Biochemist: A tryptophan on a helix stands out at this site on our target, a peptidase A2 domain-containing protein from Candidatus Levybacteria. The binder is an antibody Fv, with heavy (HC) and light (LC) chains each numbered sequentially.

Target: MPKYPYFIPSDKIYKPWIKVSLGYRKTHKITPAVIVALVDSGADVCFCSKDIGIWLGIQFSKKSSTTFTAANRSSFKAVKETITLYTGERNYECPFYFSDTLPHETPIILGQLGFFDHFKITFDLQNKEIEII

Starting binder: VH: EVKLVESGPELKKPGETVKISCKASGFTFTNYVMNWVKQAPGKGLKWMGWINVNSGDPTYADDFKGRFAFSLETSASTAYLQINNLKNEDTATYFCARQSLTNDDDIYWGQGTTLTVSS VL: DIVMTQAPATLSVTPGDRVSLSCRASQSLLTYLYWYQQKSHESPRLLLKYAKEPLSGIPSRFSGSGSGSDFTLTINSVEPEDVGMYYCQNAVSSPLTFGGGTKLEIK

This is the structural model for those sequences.
Amino acid sequence: MPKYPYFIPSDKIYKPWIKVSLGYRKTHKITPAVIVALVDSGADVCFCSKDIGIWLGIQFSKKSSTTFTAANRSSFKAVKETITLYTGERNYECPFYFSDTLPHETPIILGQLGFFDHFKITFDLQNKEIEII
Amino acid sequence: EVKLVESGPELKKPGETVKISCKASGFTFTNYVMNWVKQAPGKGLKWMGWINVNSGDPTYADDFKGRFAFSLETSASTAYLQINNLKNEDTATYFCARQSLTNDDDIYWGQGTTLTVSS
Amino acid sequence: DIVMTQAPATLSVTPGDRVSLSCRASQSLLTYLYWYQQKSHESPRLLLKYAKEPLSGIPSRFSGSGSGSDFTLTINSVEPEDVGMYYCQNAVSSPLTFGGGTKLEIK
């Protein structure tokens, strides 16, 4: 049973972070540094920093963007690209939306489409654990 | 205790083939990549690539596409490096190193396998 | 490919000296950089991950700083057993290139 601790990477609040790697089949590149990803049930989709997309060799200049509205009603643009998500239990092709508006401390957001639709997730802040089956 | 034990030293002639093994123990042989790293005598470390122990998919650095092959024997928790058509510049120590793609495990290194290729 | 450049190539010091080893990357790594120590005839030993995070058992005299493309390994007070090679490694994407190394030696 894969349980992961809530931890405090930079802002002193316990949050459901997991560590992942990302791969891109077109370039065969993988980001082997285990990158923190926020498990966020409030996100419609998965988001990723464009810096990581560049590391993977994604060519953003040739791709169209999609406009999103954040919870604070601001808008931002992101480019959709399918990448390999490595999660410990499963590795699968996952659509991500790449944006340069993500904070440096939150490089990956795992949302409803792409993450929550592949796993049963239990959030247990009282025990500082997240379980992902 | 995590351990990576590489096969013993090899002495070869140009044109021959060598197969170096890296046997893993002390952990479940899953959800890792096995890196291969070359160090020529008196030289620095050169990343050769890795093999994903789950999928068996290898990734090679450009200089190691062709004569070099990574493989696995999962039932024996062993990774292999094969070098075909050996050349004198293949003389080096070859390391395996375990690395996780999904957690903060330490990177553990094998002891290295010394390969000498001479006429 | 990301090019890793280390300086100086050789560093000759007296025990007790504070020394700094430089590593520069050809593109941003954020903090995703590893530092290794390799003593003569040994396997590399991971000292720091993510530029600054020491592994268990690493002496406190080793510290890391920097982010982006410029990184520094500092040895606060060099001891004779610190003699060896020091390598940085790109940890962001394959190929996981190493720097050329810095040799630390005692005068």

Structural biologist: The structures and the binding outcomes are all computed, with nothing measured.

Biochemist: Are LC Leu29Ser and Leu30Asn tolerated without loss of affinity?

Structural biologist: Leu30 rests against target Trp55, which Leu29 only grazes. Yes, predicted affinity is about unchanged, and the parent sequence stays. Neither new residue holds a steady contact, suggesting those leucines contribute little.

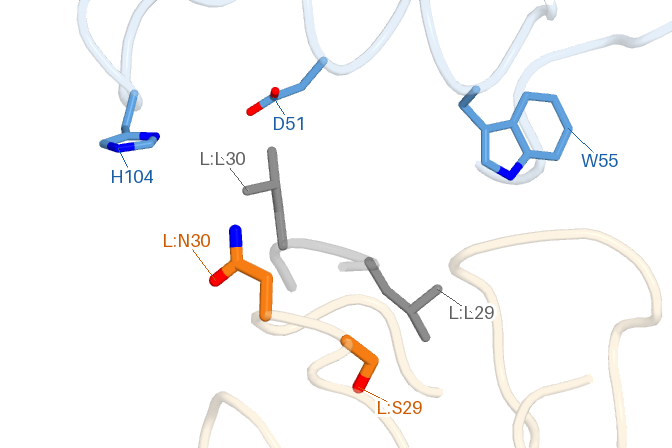
LC Leu29Ser and Leu30Asn near target Asp51, Trp55 and His104, with old side chains gray, new ones orange and target residues blue. These views use one predicted model apiece and draw its polar contacts as dashes; only those that persist from model to model count as bonds in the text.

Biochemist: How do HC Asn31Arg with LC Leu30Arg and Ser93Gln alter recognition?

Structural biologist: Asn31 hydrogen-bonds to the target's Gly88 backbone. Leu30 and Ser93 touch target Trp55, with Ser93 also bonding to its backbone. Predicted recognition improves, and this becomes the parent sequence. Arg31 lies against target Asn91, and Gln93 against Trp55. Arg30 keeps the Trp55 contact, adding a salt bridge to target Asp51 and hydrogen bonds to Ser49 and the His104 backbone. Its reach and charge plausibly help, though no change is isolated.

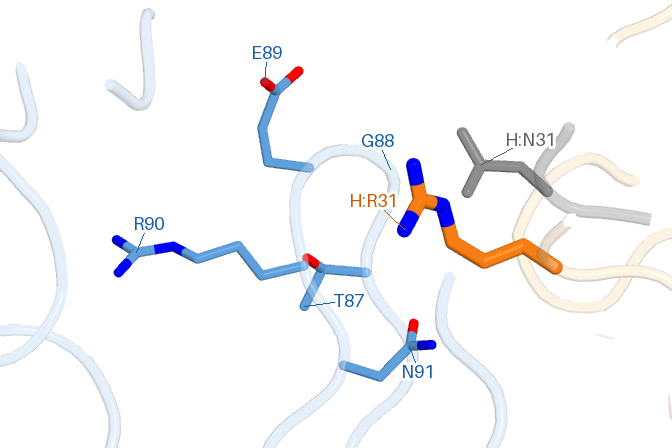
HC Asn31Arg beside target Gly88 and Asn91.

Biochemist: True or false: HC Arg31Asn and Asn54Asp would cost some binding.

Structural biologist: Arg31 leans on target Asn91, which Asn54 just brushes. False; predicted binding increases, and both changes carry forward. The restored Asn31 touches target Gly88, while Asp54 has no steady partner, so the contacts leave the gain unexplained.

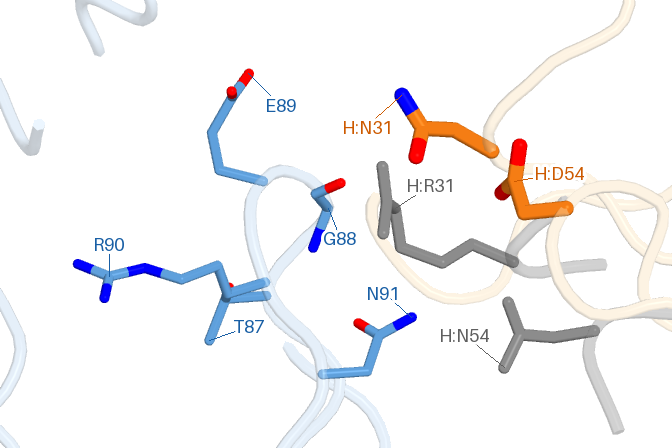
HC Arg31Asn and Asn54Asp near target Gly88 and Asn91.

Biochemist: Do HC Ser100Phe and Asp104Ser with LC Ser28Val tend to improve or spoil binding?

Structural biologist: Ser100 skims target Pro32 and Val34, Asp104 forms a salt bridge with target Lys19, and Ser28's backbone bonds to target Trp55. They spoil predicted binding badly, so we keep the parent sequence. No reliable pose emerges, leaving crowding by phenylalanine and the missing charge as guesses.

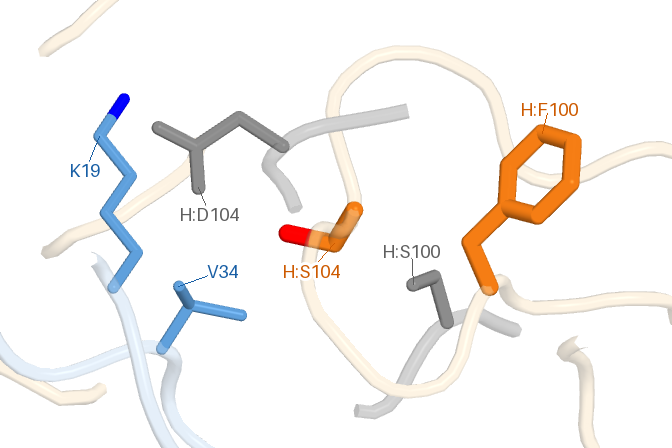
HC Asp104Ser and Ser100Phe, superimposed, near target Lys19 and Val34.

Biochemist: How would you describe the impact of HC Asp106Glu and LC Leu55Met?

Structural biologist: Neither original residue steadily touches the target. The predicted impact is negligible, and neither change is kept. Contacts shift elsewhere, but these conservative replacements also lack partners, which probably explains the indifference.

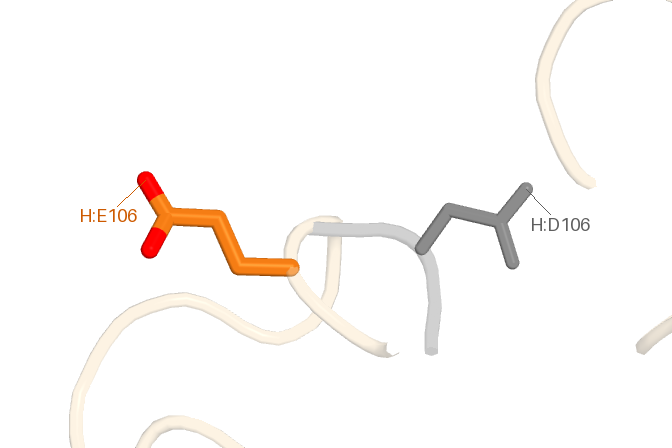
HC Asp106Glu, with no target residue near enough to draw.

Biochemist: Are HC Leu101Val with LC Tyr50Met and Gln93Asn tolerated?

Structural biologist: Leu101 hydrogen-bonds through its backbone to target Ser21 and nestles against Pro32 and Tyr86. Tyr50 bonds to the target's Val34 backbone, while Gln93 touches target Lys29 and bonds to Trp55's backbone. No, predicted affinity falls sharply, and the parent sequence stands. Val101 keeps the Ser21 bonds and touches Ile30 and Tyr86. However, Met50 and Asn93 lose their hydrogen bonds, as does LC Ala91 with target Ala33. Weaker anchoring to the target backbone may be responsible.

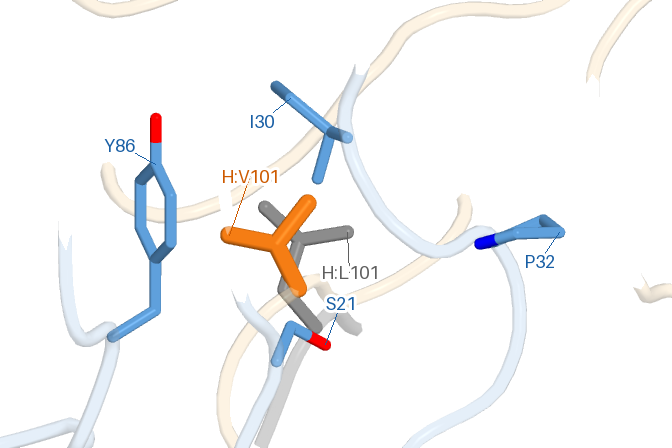
HC Leu101Val among target Ser21, Ile30, Pro32 and Tyr86.

Biochemist: What happens to recognition with HC Ser100Tyr plus LC Val92Arg and Ser94Pro?

Structural biologist: Ser100 grazes target Pro32 and Val34, Val92 sits against target Trp55, and Ser94 hydrogen-bonds to target Lys29 and Ile30. Predicted recognition worsens greatly, so all are dropped. There is no trustworthy pose to inspect. Proline lacks a backbone hydrogen to donate, and an aromatic at HC 100 may again be too bulky, but neither cause is established.

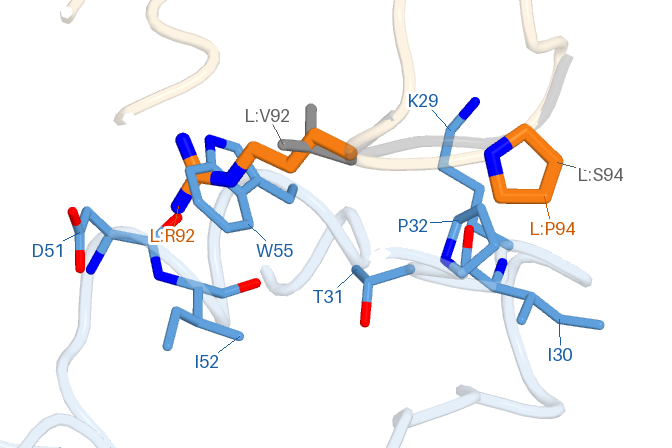
LC Val92Arg and Ser94Pro, superimposed, near target Lys29, Ile30 and Trp55.

Biochemist: True or false: HC Phe29Tyr and Tyr32Ser with LC Thr31Asn would cost binding.

Structural biologist: None of the old residues has a steady target contact. False; the predicted gain is large, and this becomes the parent sequence. Tyr29 merely brushes target Glu89, and the others make no lasting contact. Yet nearby HC Asn31 now touches target Tyr86 and hydrogen-bonds to Asn91 and the Arg90 backbone. I infer that the changes reposition its loop, though I cannot say which matters.

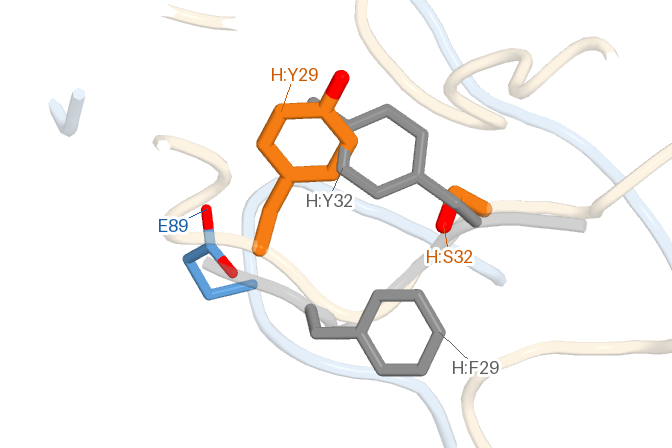
HC Phe29Tyr and Tyr32Ser, superimposed, near target Glu89.

Biochemist: Do HC Asn31His and LC Ser94Val help or spoil binding?

Structural biologist: Asn31 touches target Tyr86 and bonds to Asn91 and the Gly88 and Arg90 backbones. Ser94 now only skims target Lys29. They spoil predicted binding severely and are discarded. His31 lies against Tyr86, Arg90 and Asn91 without hydrogen bonds, Val94 has no steady contact, and HC Asp54 loses the bond it has by now formed with target Asn91. Packing apparently cannot replace this polar network.

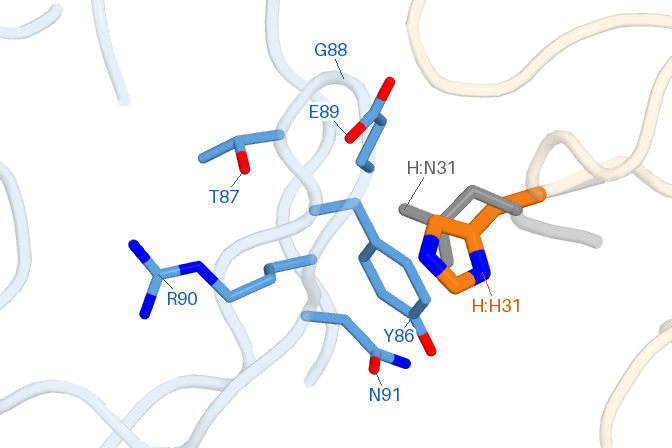
HC Asn31His beside target Tyr86, Gly88, Arg90 and Asn91.

Biochemist: What is the impact of HC Asn31Ser and Asp104Asn with LC Tyr34Phe?

Structural biologist: Asn31 holds that network, Asp104 pairs with target Lys19 and touches Val34, and Tyr34 lightly meets target Pro32 through Val34. The predicted impact is strongly negative, so the parent sequence remains. Ser31 keeps Tyr86 and the Asn91 bond but seems too short for the backbone bonds. Neutral Asn104 loses the salt bridge, and Phe34 only grazes target Ala33. The polar losses probably share the blame.

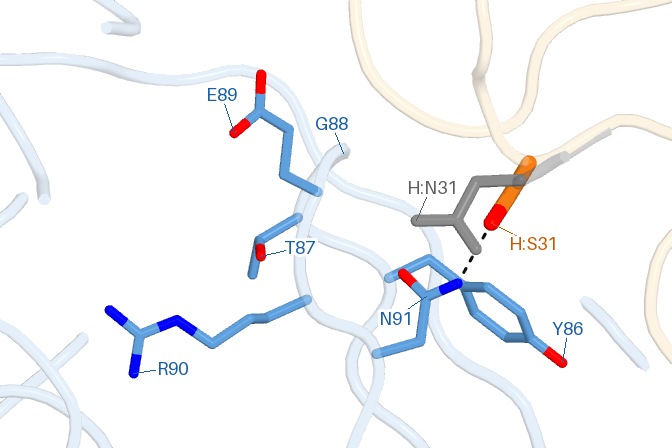
HC Asn31Ser beside target Tyr86, Gly88, Arg90 and Asn91.

Biochemist: Are HC Asn31Val and Asp104Asn tolerated?

Structural biologist: Again, these residues supply the bonds around target Gly88 and the Lys19 salt bridge. No, predicted affinity drops steeply, and neither is kept. Val31 touches target Tyr86 and Glu89, but its side chain cannot hydrogen-bond, and Asn104 has no steady partner. HC Asn52 and Asp57 also lose bonds to target Tyr86 and His28, respectively, suggesting wider loosening.

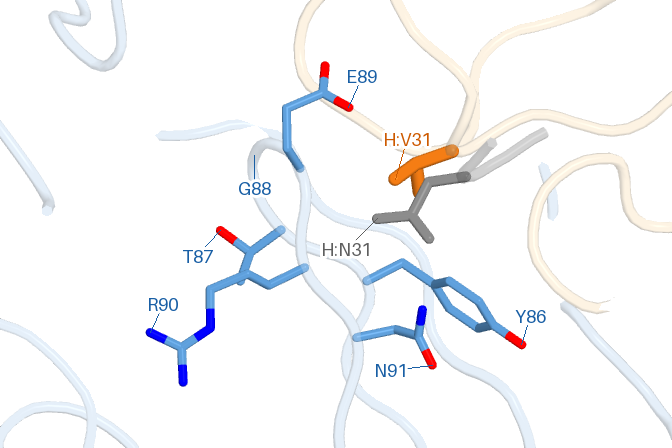
HC Asn31Val beside target Tyr86, Glu89 and Asn91.

Biochemist: How do HC Leu101Thr and LC Ala91Val alter recognition?

Structural biologist: Leu101 bonds to target Ser21 and fits against Ile30 and Tyr86, while Ala91 pairs backbone to backbone with target Ala33. Predicted recognition is much worse, and the parent sequence stays. Thr101 retains Ser21's bonds and Ile30 but loses Tyr86. Val91 loses its backbone bond, and LC Arg30 lets go of target Asp51, Trp55 and His104. Valine's extra bulk may push the LC away.

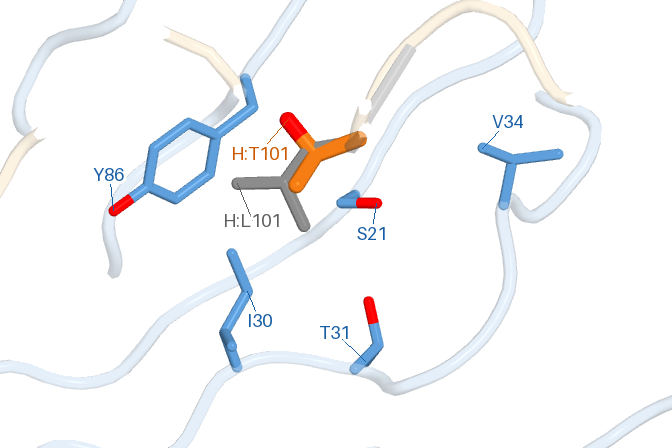
HC Leu101Thr among target Ser21, Ile30 and Tyr86.

Biochemist: True or false: HC Leu101Phe and Asp104Ser with LC Val92Trp would cost binding.

Structural biologist: Leu101 meets target Ser21, Ile30 and Tyr86, Asp104 holds target Lys19, and Val92 rests on target Trp55. True; the predicted loss is large, and none carries forward. Phe101 preserves leucine's contacts, but Ser104 loses Lys19, Trp92 only brushes its surroundings, and LC Arg30 slips off target Trp55 and His104. Lost charge and an oversized tryptophan seem likelier causes than phenylalanine.

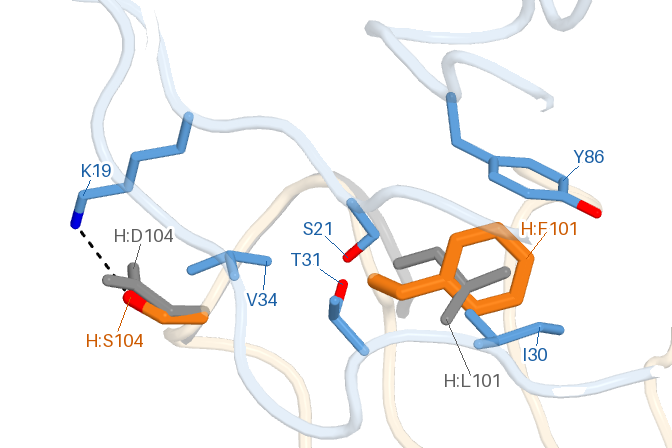
HC Leu101Phe and Asp104Ser near target Lys19, Ser21, Ile30 and Tyr86.

Biochemist: Do HC Trp50Val and LC Tyr32Met improve or spoil binding?

Structural biologist: Trp50 covers target Ile30 and Pro32, and Tyr32 covers target Ala33, Ile35 and Trp55. They plainly weaken predicted binding, so both are dropped. Val50 makes no steady contact, Met32 just grazes Ala33, and LC Arg30 loses target Asp51 and Trp55. Broad rings probably suit these nonpolar surfaces better.

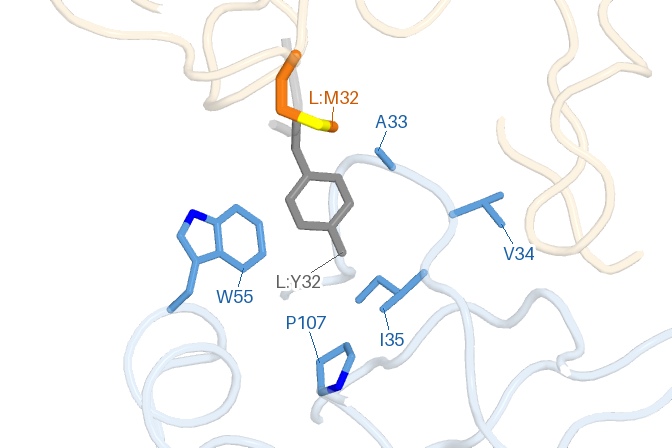
LC Tyr32Met near target Ala33, Ile35 and Trp55.

Biochemist: Which design comes out best overall?

Structural biologist: The one from the eighth trial, predicted to bind far better than the start, with a confidently modelled interface. It carries HC Phe29Tyr, Tyr32Ser and Asn54Asp, plus LC Leu30Arg, Thr31Asn and Ser93Gln.

Final binder: VH: EVKLVESGPELKKPGETVKISCKASGFTYTNSVMNWVKQAPGKGLKWMGWINVDSGDPTYADDFKGRFAFSLETSASTAYLQINNLKNEDTATYFCARQSLTNDDDIYWGQGTTLTVSS VL: DIVMTQAPATLSVTPGDRVSLSCRASQSLRNYLYWYQQKSHESPRLLLKYAKEPLSGIPSRFSGSGSGSDFTLTINSVEPEDVGMYYCQNAVQSPLTFGGGTKLEIK

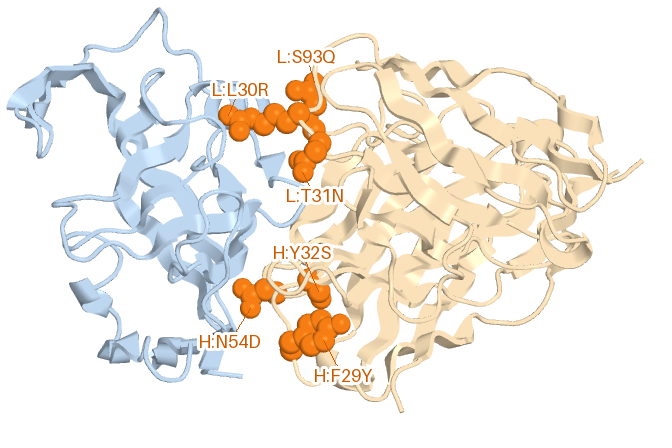
The whole final complex, with the target pale blue, the binder pale orange and changed side chains as orange spheres.

Biochemist: So what does this target want from a binder?

Structural biologist: The predictions favor asparagine at HC 31 for hydrogen bonds to the target's Gly88 to Asn91 stretch, an acid at HC 104 facing target Lys19, and arginine at LC 30 reaching target Asp51. They favor leucine at HC 101 between target Ile30 and Tyr86, with its backbone bonded to Ser21, and aromatics at HC 50 and LC 32 over the target's Ile30 to Ile35 stretch and Trp55. LC Tyr50 and a small LC Ala91 bond to the target backbone, while compact LC Val92 fits against Trp55.

They argue against neutralizing HC Asp104, replacing HC Asn31, or adding bulk at HC 100, LC 91 and LC 92. Every trial combines changes, so these preferences remain inferences.